User: A binder for the energy transducer TonB of Gluconobacter japonicus faces a mixed surface: backbone groups that need hydrogen bonds, greasy side chains, and charged lysines and arginines. How can a minibinder satisfy them together?

The target is: MACVCLMQVLGGFWYFHHQNDSRANRRASINWALTPAMKYPKNLLLRQVQDRVSLTCQVDPTGYAHGCHITDGRYMEFNQTALVFVEHAIFNPALQNGHPVKDDHYTLHINFRVK

The starting binder is: NKNYLMPAAVIFPEDPDKEKSILNFYVYRKDSDELVLLYRKEVSSYEEAEKLADEYKEITEKELEKQ

Modelled complex:
């Protein structure tokens, strides 16, 4: 029997504890540390143009986006900047019971603001 | 130096209460005609990003006054 002593039952206890952690559920999210920075389009900055761009993608279980399209946005250069960004982004994939799964409807909002 | 323009990009996912996002803070350098990324900071809300962008603007303006 797995003993309740710290080291041997911790073998079983750590297994049981790791079992619980491995059952995590979460949506896909961008790994900001690994994803290249987005850049403000210079011509729009100089014109002091702002916008909020919305887009959707599918994120595969390996952490990459597919099928991205703009759902709201008024300026093509902002929209294109957002699409290039998300198509090169590295994601933490969605998890179901700790297993990477596809996220069929990832949504991102990007605020381009002049200060 | 007072001709610098400083944009910020703030990214919020569909459920911002559960995800961190990133603030990228730029200045436009008129003398070199370049956009320079000065600060990149993880943020957890639009309100945090706006406040931090204002703080970065003030810091940058004060640093430019020393030159």
């Amino acid at each position: 029997m797995a003993c309740v002593c710290l080291m041997q039952v911790l073998g079983g206890f750590w297994y049981f504890h790791h079992q619980n952690d491995s059952r995590a559920n979460r949506r896909a999210s961008i790994n900001w540390a690994l994803t290249p920075a987005m850049k403000y389009p210079k011509n729009l900055l100089l014109r002091q143009v702002q916008d909020r761009v919305s887009l959707t993608c599918q994120v595969d279980p390996t952490g990459y986006a597919h099928g991205c399209h703009i759902t709201d946005g008024r300026y093509m250069e902002f929209n294109q900047t957002a699409l290039v960004f998300v198509e090169h982004a590295i994601f933490n994939p969605a998890l179901q019971n700790g297993h990477p799964v596809k996220d069929d409807h990832y949504t991102l909002h990007i605020n381009f603001r002049v200060k | 130096n007072k001709n610098y323009l400083m944009p910020a990009a703030v990214i919020f996912p569909e459920d911002p209460d559960k995800e961190k996002s990133i603030l990228n803070f730029y200045v436009y350098r008129k003398d070199s005609d370049e956009l320079v990324l000065l600060y990149r900071k993880e943020v957890s809300s639009y309100e945090e990003a706006e406040k931090l962008a204002d703080e970065y603007k003030e810091i940058t303006e004060k640093e430019l006054e020393k030159q």

Advisor: Its first strand starts out paired with the target's last strand, with its other strands and helix alongside. Every structure and outcome here is computed, and none is measured. Each round is compared with the parent sequence, the best design so far.

User: What does I11L do? Binder I11 nestles among target W32, M38, F85, L108 and I110.

Advisor: It ranks worse. Of those partners, leucine keeps only W32 and I110, so isoleucine's branching probably fits this hydrophobic pocket better.

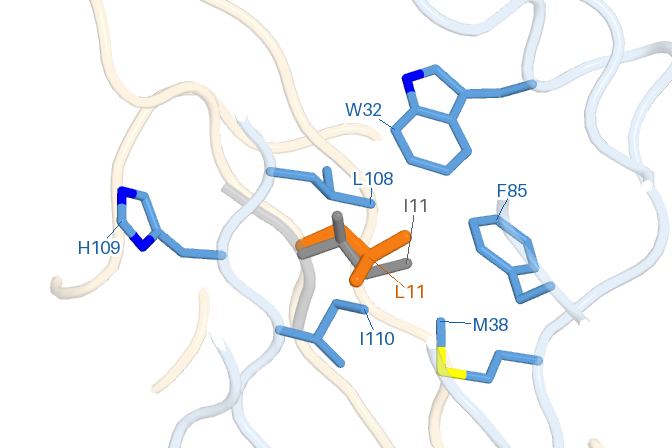
I11L beside target W32, M38, F85 and I110, with the old side chain gray, the new one orange and target residues blue. Each close-up shows one of several predicted models, with close polar atoms joined by dashes; the text goes by what most predictions agree on, which may be fewer bonds.

User: And Y28F? Binder Y28, on the second strand, lies against target K42 and L46.

Advisor: This outperforms the parent sequence in silico and is carried forward. F28 also reaches target L45, and losing the hydroxyl may suit this leucine-rich patch. The pose shifts, with binder P7 now bonding to the backbone of target K115.

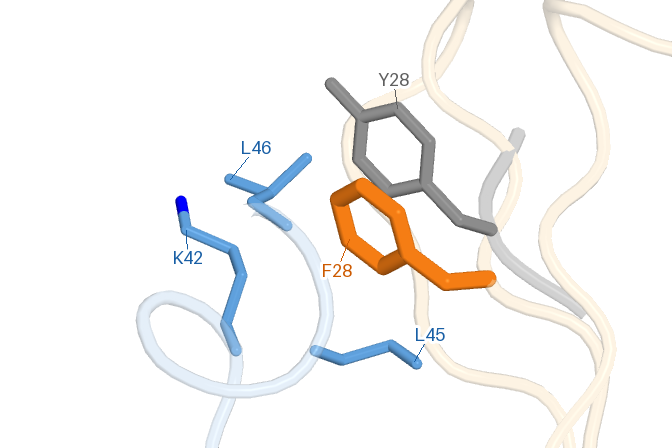
Y28F with target K42, L45 and L46.

User: What about A8P, where the first-strand alanine now touches target Y40 and L45?

Advisor: It underperforms in silico. The pose moves: P8 bonds to target K115's backbone, while binder A9 loses its backbone bond to target R113. Proline lacks an amide hydrogen, which likely disturbs strand pairing.

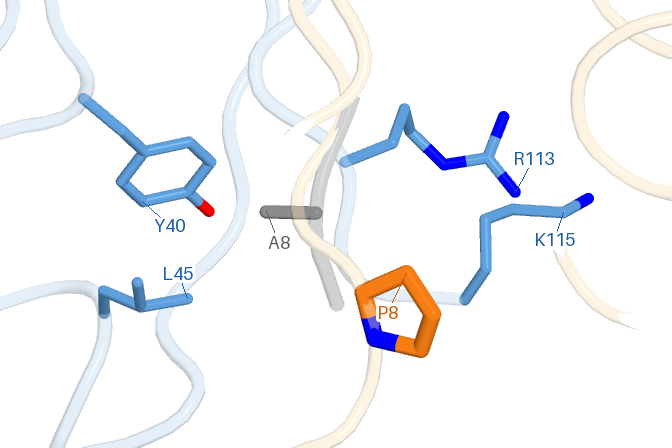
A8P with target Y40, L45, R113 and K115.

User: Binder L35, on the third strand, rests against target Y40. How does L35G fare?

Advisor: The design ranks worse. Glycine makes no lasting contact, and binder F28 loses target K42 and L46, suggesting that leucine supports the neighbouring packing.

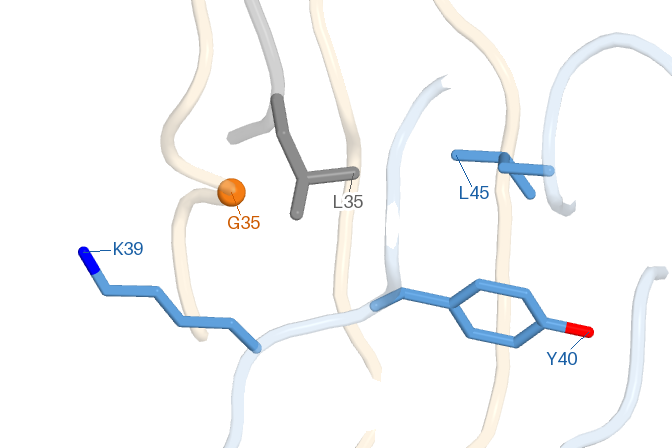
L35G with target K39, Y40 and L45.

User: And F12M? In the current pose, binder F12 fills the pocket of target W32, M38, F85, L108 and I110.

Advisor: The ranking is essentially unchanged, so F12 stays. Methionine reaches the same residues, apparently serving as a flexible hydrophobic substitute.

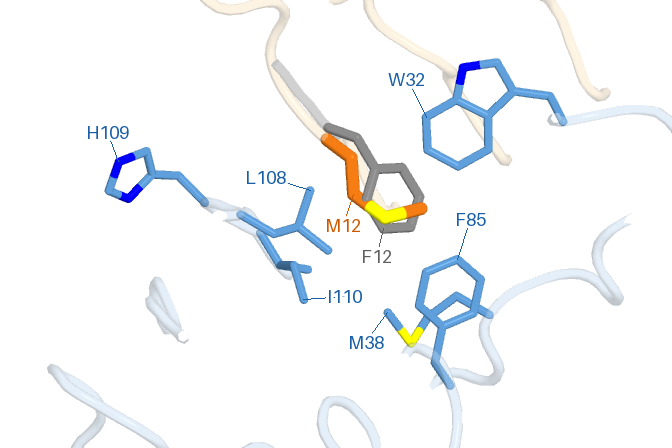
F12M among target W32, M38, F85, L108 and I110.

User: What if L35Y replaces the leucine beside target Y40?

Advisor: That ranks worse, although tyrosine touches target K39 and Y40 and hydrogen-bonds to Y40's backbone. The contacts don't explain the drop.

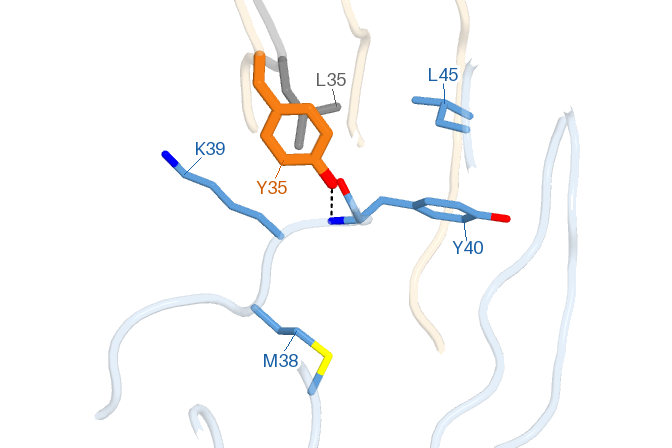
L35Y with target M38, K39, Y40 and L45.

User: Binder I22, on the second strand, leans on target W32. What happens with I22P?

Advisor: It ranks far worse, and no reliable arrangement of the complex emerges. Proline may distort the strand that presents this side chain to the tryptophan.

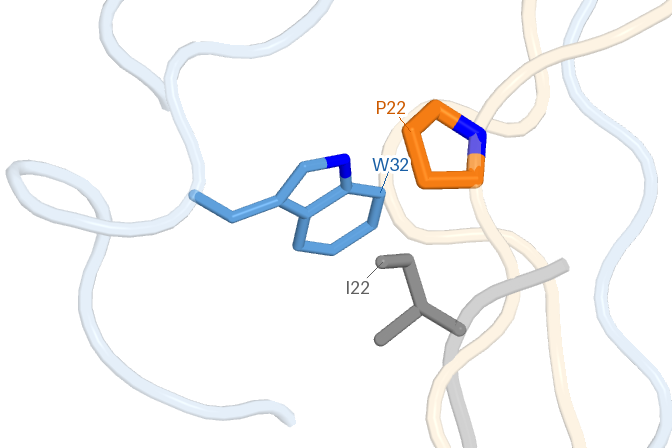
I22P laid onto the earlier pose, beside target W32.

User: How about M6S with L35K? Binder M6, in a loop, contacts target L45, L46 and Q48, while L35 meets target Y40.

Advisor: Together they underperform in silico. S6 hydrogen-bonds to target Q48, K35 only grazes target A37, and binder F28 loses target K42 and L46. Binder L5 moves onto that patch, but perhaps cannot replace the lost hydrophobic packing. Neither mutation can be blamed alone.

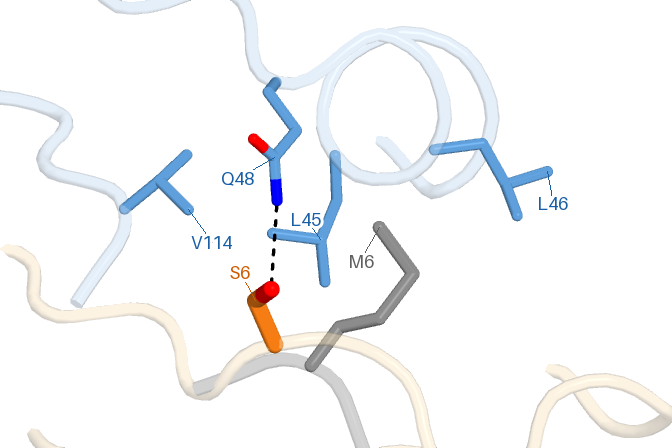
M6S with target L45, L46 and Q48.

User: What does A8M do to the alanine facing target Y40 and L45?

Advisor: It ranks better and joins the parent sequence. The pose shifts, restoring the starting backbone bonds from binder position 8 to target R113 and binder M6 to target K115. M8 lies along R113 and K115, whose long aliphatic stems plausibly suit methionine.

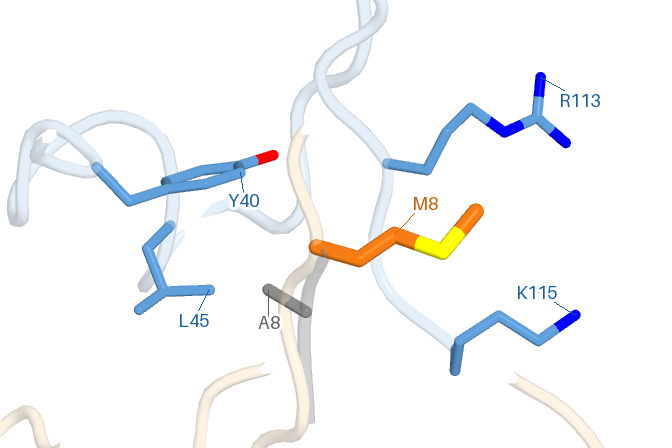
A8M with target Y40, L45, R113 and K115.

User: And L35I, with the leucine still against target Y40?

Advisor: It ranks about level and is not kept, despite touching target Y40, K42 and L45. Across the variants here, a medium-sized aliphatic side chain seems to fit best.

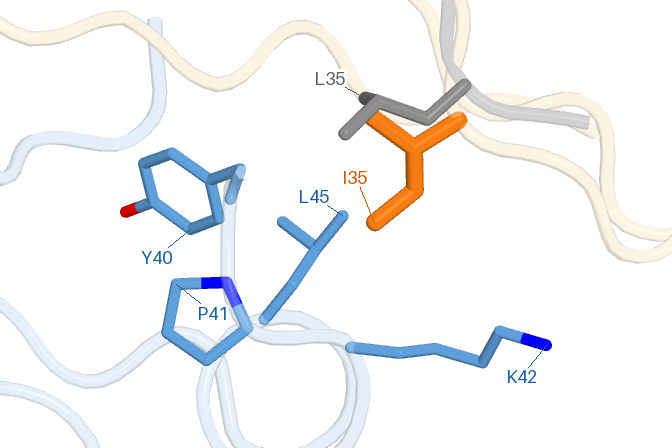
L35I with target Y40, K42 and L45.

User: What of E19Y with D54E? Binder loop residue E19 touches target S29 and hydrogen-bonds to Y106 and the I30 backbone. On the binder's helix, D54 forms a salt bridge with target K115.

Advisor: The pair makes little difference, and the parent sequence stands. Y19 touches target R27 and S29 and bonds to R27's backbone, while E54 keeps the salt bridge. Gains may offset losses.

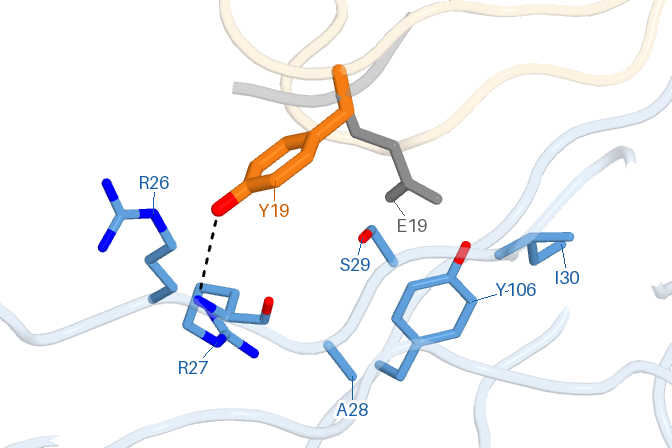
E19Y with target R27, S29, I30 and Y106.

User: Binder Y26, on the second strand, hydrogen-bonds to target M38's backbone. How does Y26E do?

Advisor: It underperforms heavily in silico. Glutamate finds no stable partner, and binder E19 loses target S29, I30 and Y106. A shorter, charged side chain probably cannot replace tyrosine's reach and hydrogen-bond donor.

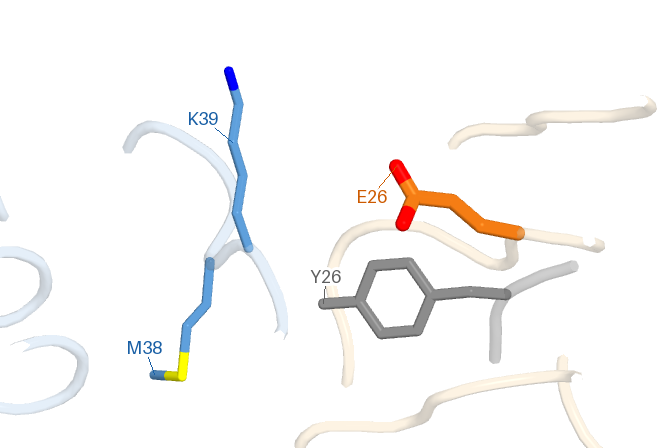
Y26E with target M38 and K39.

User: And M6A with P13F? Binder M6 pairs with target K115's backbone, and first-strand P13 only brushes target Y106 through H109.

Advisor: This combination ranks far worse. The pose shifts, F13 enters the pocket around target W32 and F85, and A6 merely skims target L46. Binder L5 and P7 lose contacts too. Phenylalanine may pull the strand out of alignment, though the two mutations aren't separated.

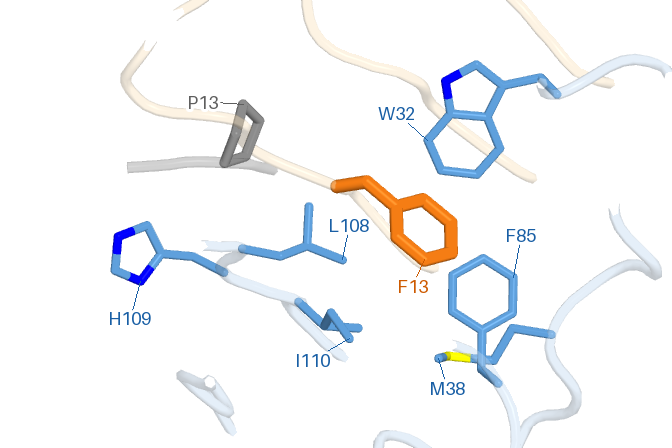
P13F with target W32, M38, F85, L108 and I110, the old binder laid onto the new pose.

User: What about E50M, at the binder helix's salt bridge to target K115?

Advisor: The rank holds roughly steady, and E50 stays. Methionine rests against target R113 and K115, so nonpolar contact may compensate for the lost charge pair.

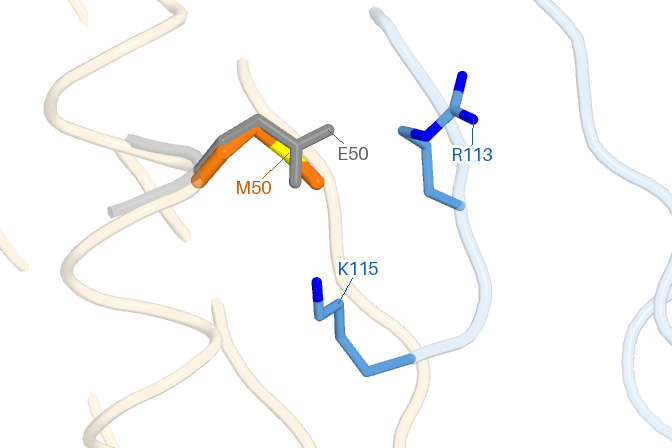
E50M with target R113 and K115.

User: How does F12M fare with R40F? Binder F12 now touches target R52, H109 and N111 and pairs with H109's backbone. Binder R40, on the third strand, contacts target W32 and bonds to its backbone.

Advisor: They outperform the parent sequence in silico, and both are carried forward. M12 retains just the backbone bond, and F40 just the packing against W32. The contacts offer no clear reason, and this round cannot divide the credit.

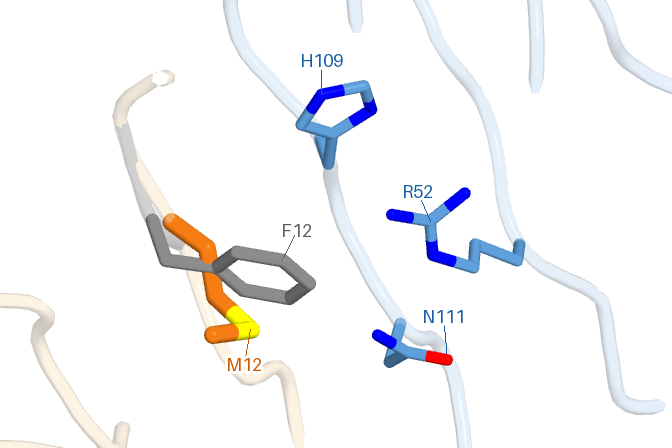
F12M with target R52, H109 and N111.

User: What follows from F40V, replacing that ring against target W32?

Advisor: It ranks about the same, so F40 remains. Valine has no persistent target contact, suggesting that the ring's packing is dispensable.

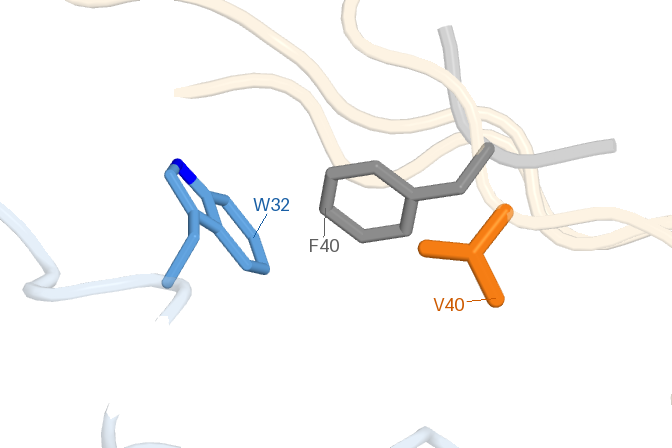
F40V beside target W32.

User: And E14G? Binder E14, in the loop after the first strand, touches target T107 and pairs with its backbone.

Advisor: The variant ranks far worse. G14 only grazes target S29, the pose shifts, and binder M6 loses its backbone bond to target K115. Glycine's flexibility may loosen the end of the paired strand.

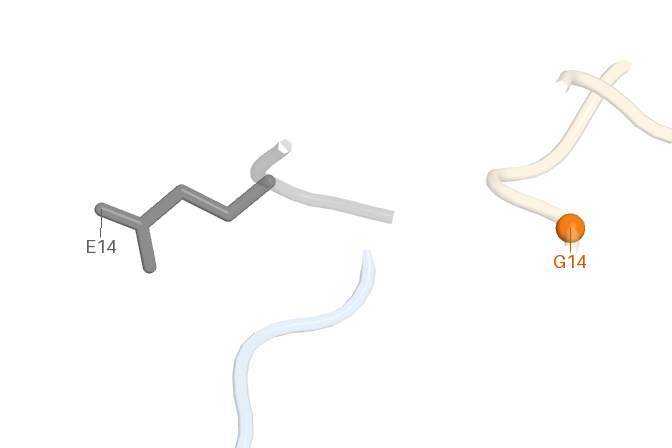
E14G with the old binder laid onto the new pose and no target residue close enough to draw.

User: Which design is best overall?

Advisor: The one carrying A8M, F12M, Y28F and R40F, which ranks far better than the start and has a confidently predicted interface: NKNYLMPMAVIMPEDPDKEKSILNFYVFRKDSDELVLLYFKEVSSYEEAEKLADEYKEITEKELEKQ

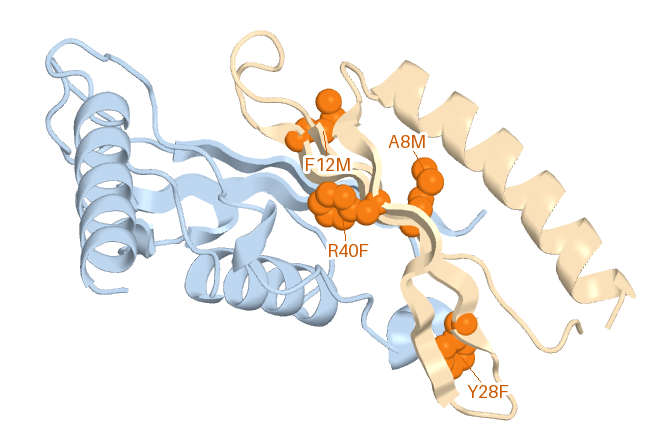
The final complex, target pale blue and binder pale orange, with side chains that differ from the start as orange spheres.

User: What does this target want from a binder?

Advisor: The predictions favor backbone pairing from binder positions 6, 8, 10, 12 and 14 to target K115, R113, N111, H109 and T107. Along that stretch, they favor methionine at 8 and isoleucine at 11, the latter in the target's W32 pocket.

Around it, they favor binder I22 against target W32, Y26 bonding to target M38's backbone, F28 on target L45 and L46, and leucine or isoleucine at binder position 35. Binder E50 and D54 pair with target K115, although methionine serves about as well at 50, and position 40 need not be aromatic.

The predictions argue against proline at binder positions 8 or 22, glycine at 14 or 35, tyrosine at 35 and glutamate at 26, as well as the pairs M6S with L35K and M6A with P13F.